User: The target is 50S ribosomal protein L18e from Archaea: MKDSFATAVTEELQRAGRGKDAKFLGNISRLMSKPRKNLASVNLAKLDRITKKGEVVVVPGKLLGTGLLAHKLEIYSFGASKAAVEGVEKAGGSISPILELVKKHPKGTGVRIIK
The starting binder is a nanobody, numbered sequentially along its chain: QVQLVESGGGLVQAGDSLRLSCAASGRTFKFYASGWFRQALGKEREFVAVIISSGSITYYTDSVKGRFTISRDNAKNTVYLQMNSLKPEDTAVYYCARLLGWYGPDEDWDSDYAYWGQGTQVTVSS

A model of the two together, with the target as the first chain:
């Protein structure tokens, strides 16, 4: 059950990452294929410290709500706590499921991976 | 905040069908997945069905495969559970959920990573 959900997301990213121009999505799929305990776990304080206003960010794991994010970001993640979603939105940014990358940023140009 | 309202529950006979609905209101951000869970009297809440936010990928617990279908209508912010060929063992309170991720039973997805409805009773008499 749980493994089927995570596997489905990973397989969809892997499928989208096939082809000459889709190396970025394949890399994201590989990062998401790690054991769950080794997936990224990033809080708002870290995002605030290492990013600038207006950046597009991928967290191949979950986003946590600890700390304060003080600038707008466009974030994609596999999971997020309620507090993380609230913190991102209060900063004027957005957070979306990682599968949205297939449509929005298939080549990953200008997208930072933060883990 | 997000509010989830389930409807469509009731008392039916074995073999009947019901369609449960779960409408979301409040802020309009994208959820990672939507799901249905159920809790029979004296038992723990169990997974029934999930639909991933892309809409094309669904998963069901074994006991409902072939009988239940999860679907969604994004324009109405509503998720449905079509329940066919109902059996007495399907009797439970059915909860809908909107999920902000899914890491499995090792994670506390019941608290910080999910929004839950209040539940709707489904009772199937023999």
């Amino acid at each position: 059950m749980k493994d089927s959900f995570a596997t489905a997301v990973t397989e969809e990213l892997q499928r989208a990452g096939r082809g000459k121009d889709a190396k970025f999505l394949g890399n994201i799929s590989r990062l998401m294929s790690k054991p769950r305990k080794n997936l990224a776990s990033v809080n708002l304080a870290k995002l605030d410290r290492i990013t600038k206003k207006g950046e597009v960010v991928v967290v191949p794991g979950k986003l946590l709500g600890t700390g304060l994010l003080a600038h707008k970001l466009e974030i994609y993640s596999f999971g997020a706590s309620k507090a993380a979603v609230e913190g991102v939105e209060k900063a004027g940014g957005s957070i979306s499921p990682i599968l949205e990358l297939v449509k929005k940023h298939p080549k990953g140009t200008g997208v930072r991976i933060i883990k | 905040q997000v509010q989830l309202v389930e409807s469509g529950g009731g008392l039916v006979q074995a073999g009947d069908s019901l369609r449960l609905s779960c409408a979301a209101s409040g802020r309009t951000f994208k959820f990672y997945a939507s799901g249905w869970f159920r809790q029979a009297l004296g038992k723990e809440r169990e997974f029934v069905a999930v639909i991933i936010s892309s809409g094309s990928i669904t998963y069901y617990t074994d006991s409902v495969k072939g009988r239940f279908t999860i679907s969604r209508d994004n324009a109405k912010n509503t998720v449905y559970l079509q329940m066919n060929s109902l059996k007495p063992e399907d009797t439970a309170v059915y909860y809908c959920a909107r999920l902000l991720g899914w890491y499995g039973p090792d994670e506390d997805w019941d608290s910080d990573y999910a929004y839950w409805g209040q539940g709707t009773q489904v009772t199937v008499s023999s």
Where do they meet?

Reply: The nanobody covers the target's N-terminal region around F5, the S77–K82 strand and loop, and nearby helices. CDR3 runs along the loop, CDR2 lies by the N-terminal helix, and CDR1 reaches toward V85, E89 and P97. All structures and binding effects here are model predictions, not experimental findings.

User: Each mutant builds on the incumbent, the best design so far. Is binding preserved with Y32F and Y115Q?

Reply: No, it is predicted to be greatly reduced. In CDR1, Y32 hydrogen-bonds to the target's S77 and rests against F78, G79, S96 and P97; in CDR3, Y115 lies against the target's K82. The replacements remove a hydroxyl and a ring, respectively, but no reliable complex emerges to show which matters.

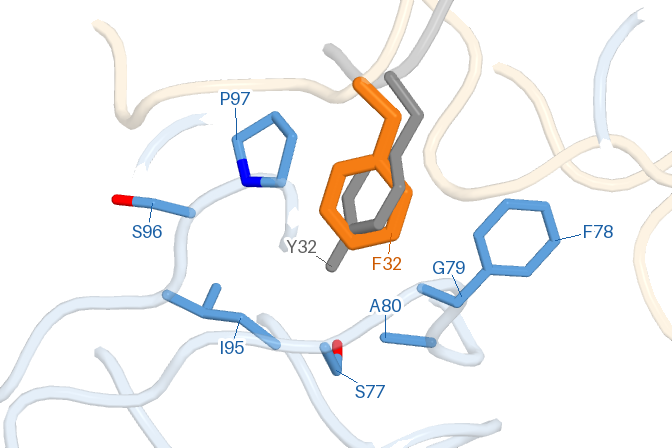
Y32F near the target's S77, F78 and P97, with the old side chain gray, the new one orange and target residues blue. Each close-up shows one of several predicted models, with close polar atoms joined by dashes; the discussion ignores those that don't recur across predictions.

User: Say we pair Y32F with Y103L. Gain, loss, or no real change?

Reply: No real change is predicted, so the incumbent stays. F32 gives up the hydrogen bond but fills the same site, suggesting that the hydroxyl is dispensable and casting suspicion on Y115Q. In CDR3, L103 loses the tyrosine's contact with the target's L39 and F78, but its backbone bonds to R36.

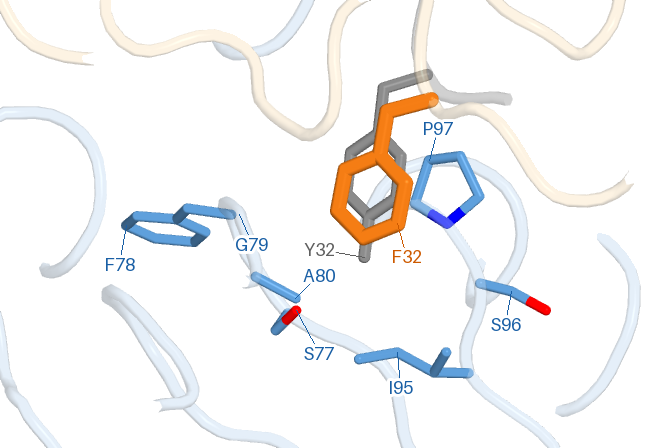
Y32F beside the target's S77, F78, G79 and P97.

User: With Y59W and Y115H, does the nanobody bind better or worse than the incumbent?

Reply: Neither; predicted binding is about equal, and the incumbent stands. In CDR2, W59 trades a hydrogen bond to the target's S4 backbone for contact with F5, while H115 no longer holds K82. The binder shifts, losing its R27 salt bridge to the target's E89 but bonding S54 to the target's E12, which may compensate.

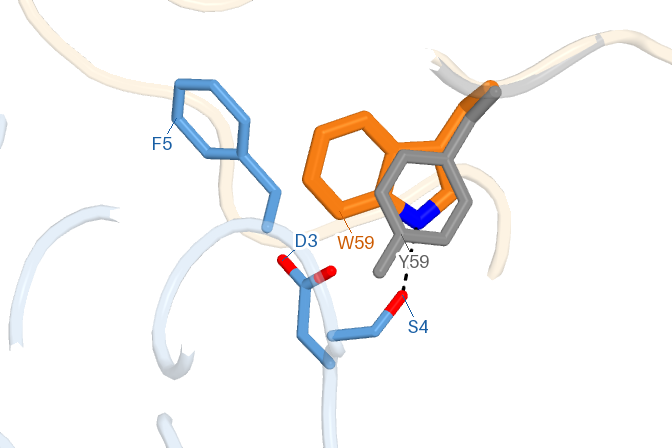
Y59W by the target's D3, S4 and F5, with the old binder overlaid on the new pose.

User: Is binding preserved with F29A and Y115F?

Reply: No, it is predicted to be weaker. F115 still lies against the target's K82, whereas in CDR1 the small A29 hardly reaches V85, which F29 covers. That lost hydrophobic contact is a plausible cause, though it is not isolated.

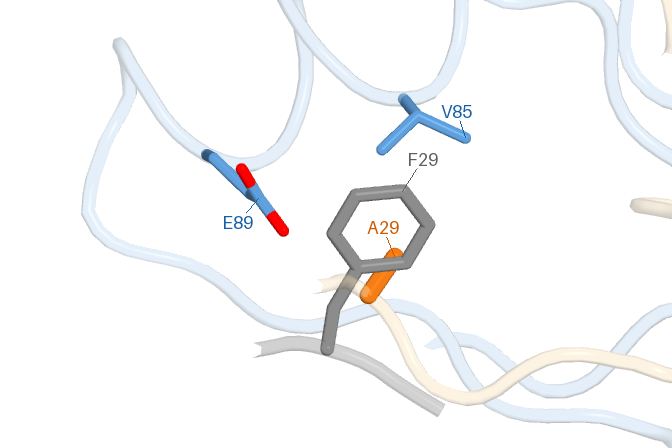
F29A opposite the target's V85 and E89.

User: What about R27N, Y32F and Y115Q: gain or loss?

Reply: A large predicted loss, with no dependable pose. Neutral asparagine cannot reproduce the CDR1 salt bridges from R27 to the target's E86 and E89. However, the other two replacements fare very badly even without it, so its own cost is unknown.

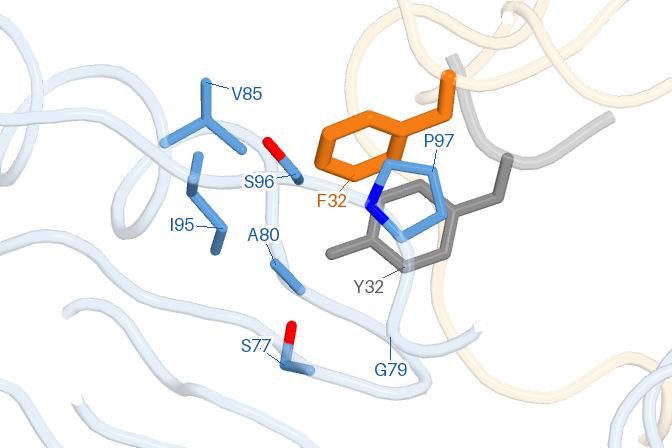
Y32F near the target's S77, G79 and P97.

User: Tell me whether the mutant with W102Y and D106L binds the target better or worse than the incumbent.

Reply: Better, by prediction, and this mutant becomes the incumbent. Both replacements sit in CDR3. W102 touches the target's M1 and F5, whereas Y102 nestles among F5, V9, F78, P97, I98 and L99 and forms backbone hydrogen bonds with A6 and F78. The smaller ring seems to fit this hydrophobic pocket well. L106 gives up a salt bridge to the target's K2 without finding a steady partner, although its contribution cannot be separated.

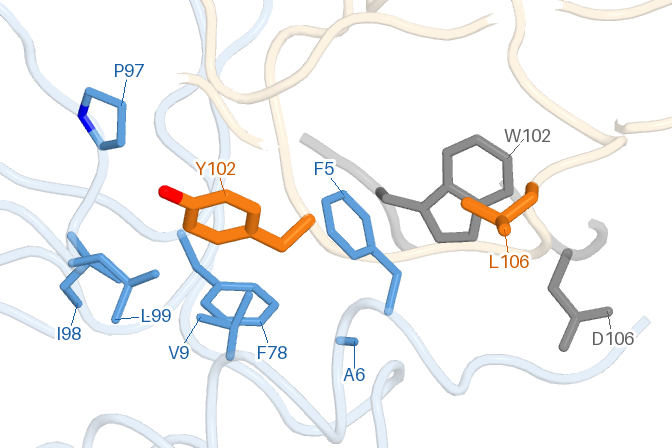
W102Y and D106L with the target's F5, V9, F78 and I98.

User: Does binding hold up with Y32M, L100W and S111D?

Reply: No, it is predicted to fall. M32 loses the ring's hold on the target's S77–G79 and P97. In CDR3, W100 spreads onto that same surface but lacks the backbone bond that L100 makes with the target's A80. D111 keeps its backbone bond to K82. The tryptophan may be a poor substitute for the arrangement it replaces.

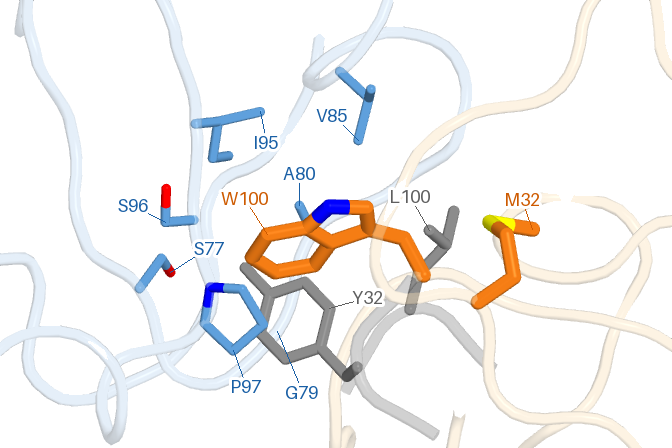
L100W and Y32M around the target's S77, A80 and P97.

User: Say we introduce G104L and D112E in CDR3. Gain or loss?

Reply: A predicted gain, making this the incumbent. G104 only grazes the target, while L104 brings a hydrophobic side chain against its F5. E112 retains the aspartate's backbone bond with the target's K82, and the binder's W109 now meets the target's K62. The added packing may help, but neither replacement is tested alone.

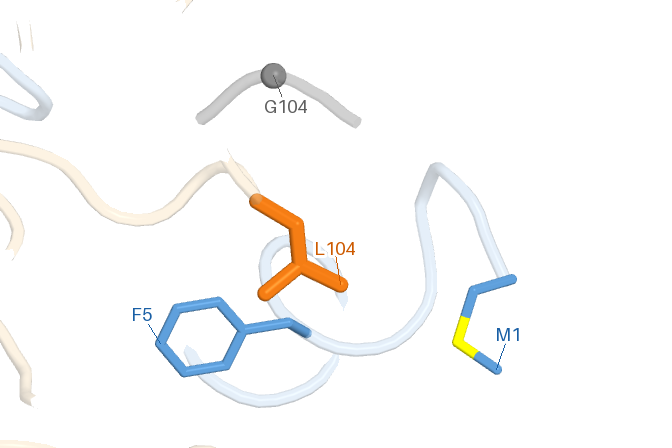
G104L near the target's M1 and F5, with the old binder superimposed on the new pose.

User: Are Y32F, G101N and L104V better or worse than the incumbent?

Reply: Better in the predictions, and all three are carried forward. F32 occupies the tyrosine's site without its hydrogen bonds. In CDR3, N101 settles against the target's G79, which glycine only brushes, while V104 withdraws from F5, so that leucine contact looks optional. Elsewhere, the binder's I57 reaches F5, S56 bonds to the target's E12, and the Y102 backbone bonds to S4. The benefit may come from this broader adjustment.

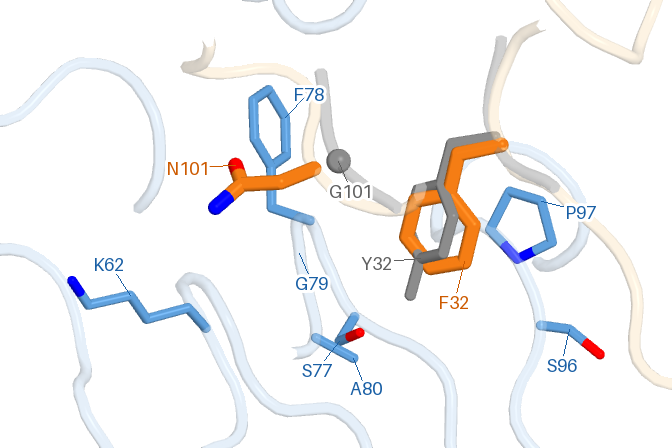
Y32F and G101N beside the target's S77, F78, G79 and P97.

User: Is binding preserved with N101T and A114D?

Reply: No, it is predicted to drop sharply. T101 makes only glancing contact with the target's G79, and neighboring Y102 loses its hold on S4 and F5. In CDR3, D114 keeps alanine's backbone bond to the target's K82 but adds no salt bridge. Threonine's branching close to the backbone might disturb the loop, though the added charge could also matter.

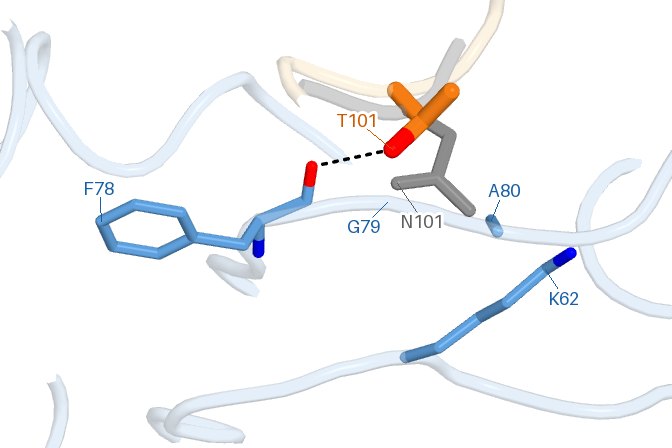
N101T next to the target's F78, G79 and A80.

User: Suppose we make T28H, Y103V and E107L. Gain or loss?

Reply: A large loss is predicted. In the incumbent, Y103 lies against the target's A6, M32, L39 and F78 and bonds to the M32 backbone; valine appears too short to reach them. Further along CDR3, L107 loses the glutamate's contact with the target's M1, while H28 in CDR1 stays as peripheral as threonine. Y102 also loses backbone bonds, suggesting that the disturbance spreads along the loop.

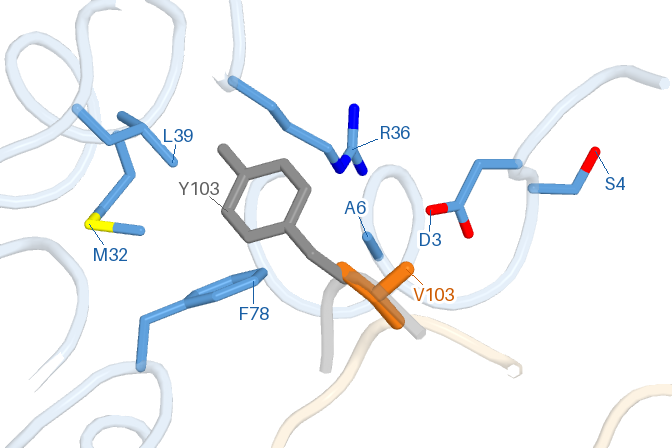
Y103V with the target's A6, M32, L39 and F78.

User: Does the mutant with E112S, A114Q and Y115Q bind better or worse than the incumbent?

Reply: Far worse, in the prediction, with no trustworthy complex. In the incumbent, all three residues meet the target's K82: E112 and A114 through their backbones, Y115 by packing. Every mutant so far with Y115Q lacks a reliable pose, yet H115 is tolerated without steady target contact. A ring at 115 may therefore support the CDR3 loop itself.

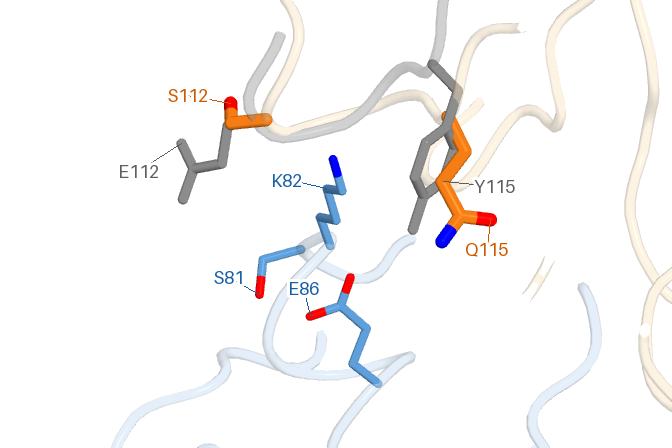
E112S and Y115Q near the target's S81, K82 and E86.

User: Does binding survive R27K and L106K?

Reply: It is predicted to weaken. K27 keeps the positive charge but not the salt bridge to the target's E89, perhaps because lysine has less reach than arginine. L106, which in the incumbent rests on the target's S4 and F5 and shares a backbone bond with D3, gives way to a lysine with no stable partner. Either loss could be responsible.

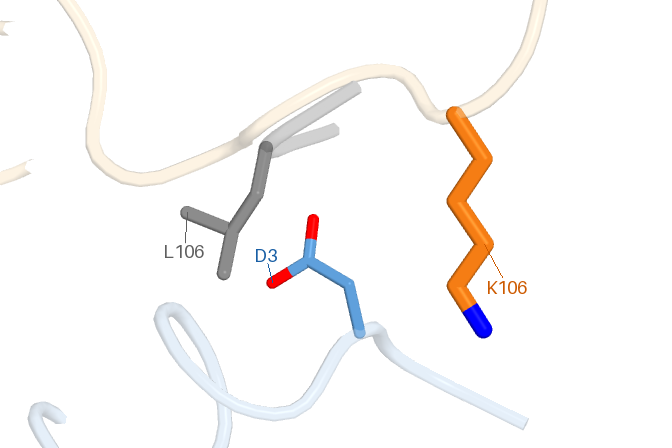
L106K near the target's D3, with the old binder overlaid on the new pose.

User: Say we try T28R and I57Y. Gain, loss, or no real change?

Reply: A predicted loss. R28 makes no lasting contact, although the target's acidic E89 is nearby. In CDR2, I57 fits against the target's F5, A8 and V9; Y57 misses V9, and the binder's Y59 loses F5. The larger ring may crowd this compact patch.

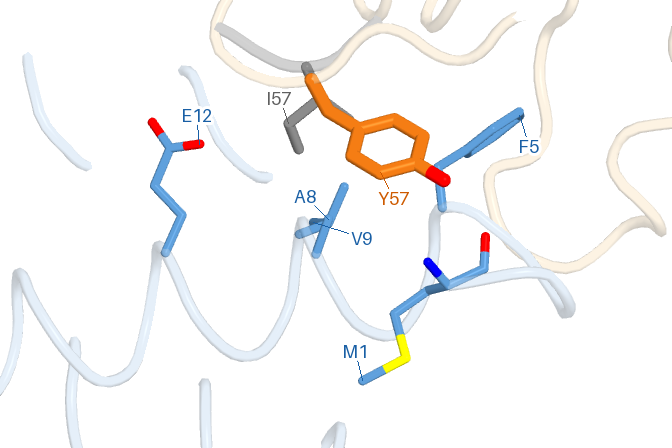
I57Y against the target's F5, A8 and V9.

User: Are F29K, Y102L and Y103L better or worse?

Reply: Neither; modelled binding looks about equal, so the incumbent stays. K29 loses the target's V85. L102 gives up most of the pocket but retains backbone bonds with F5, A6 and F78, and L103 still reaches L39 and F78. The lost packing does not explain a tie, but it hints that the CDR3 backbone matters more than these rings.

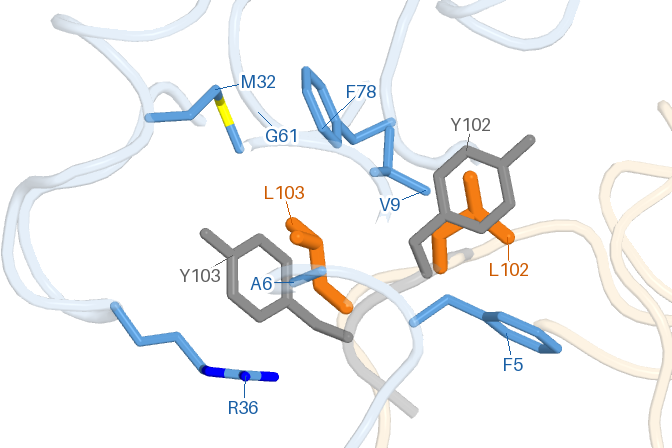
Y102L and Y103L among the target's F5, A6, M32 and F78.

User: Is binding preserved with Y59F, N101L and S111D?

Reply: No, a steep decline is predicted. F59 keeps the target's F5 and adds S4 and A8, L101 still meets G79, and D111 still bonds to K82, so these contacts explain little. Elsewhere, the binder's S56–E12, I57–F5 and Y102–S4 contacts with the target, all gained when N101 arrives, disappear. That suggests a role for the asparagine, but S111D also features in an earlier losing mutant.

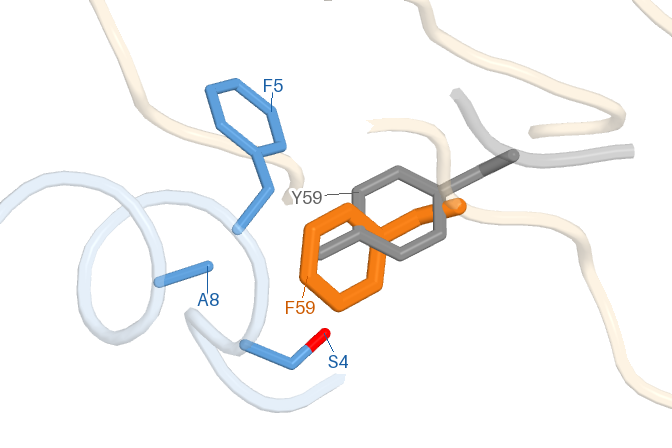
Y59F beside the target's S4, F5 and A8.

User: Which design is best overall?

Reply: The one carrying Y32F, G101N, W102Y, G104V, D106L and D112E. It is predicted to bind far better than the start, with a confidently modelled interface.
Its sequence is: QVQLVESGGGLVQAGDSLRLSCAASGRTFKFFASGWFRQALGKEREFVAVIISSGSITYYTDSVKGRFTISRDNAKNTVYLQMNSLKPEDTAVYYCARLLNYYVPLEDWDSEYAYWGQGTQVTVSS

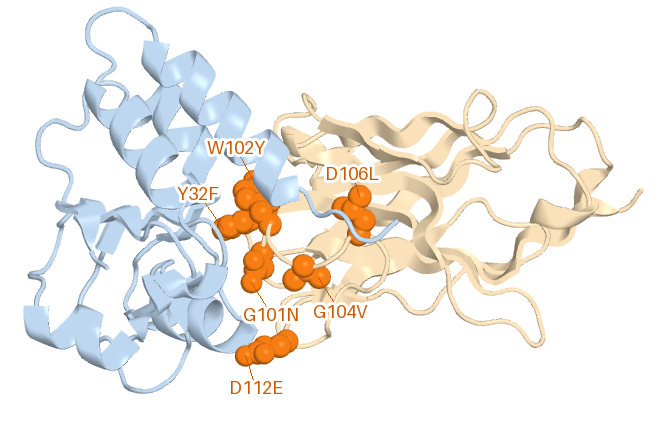
The whole final complex, with the target pale blue, the binder pale orange and side chains that differ from the start as orange spheres.

User: What does this target want from a binder?

Reply: The predictions favor hydrophobic side chains around the target's F5, supplied by the binder's V50, I52, I57, Y59 and L106. They also favor a CDR3 whose backbone bonds to the target, with L100 at A80, residue 102 at F5, A6 and F78, and residues 111, 112 and 114 at K82. The favored side chains are asparagine at 101, tyrosine or leucine at 102 and 103, an aromatic ring at 32 and 115, and arginine at 27 facing the target's E89.

They argue against glutamine at 115 most consistently. Other replacements to be wary of are alanine at 29, methionine at 32, bulkier residues at 57 or 100, threonine or leucine at 101, valine at 103, lysine at 27 or 106, and aspartate at 111 or 114. Each appears only in combination with others, so its individual cost remains an inference.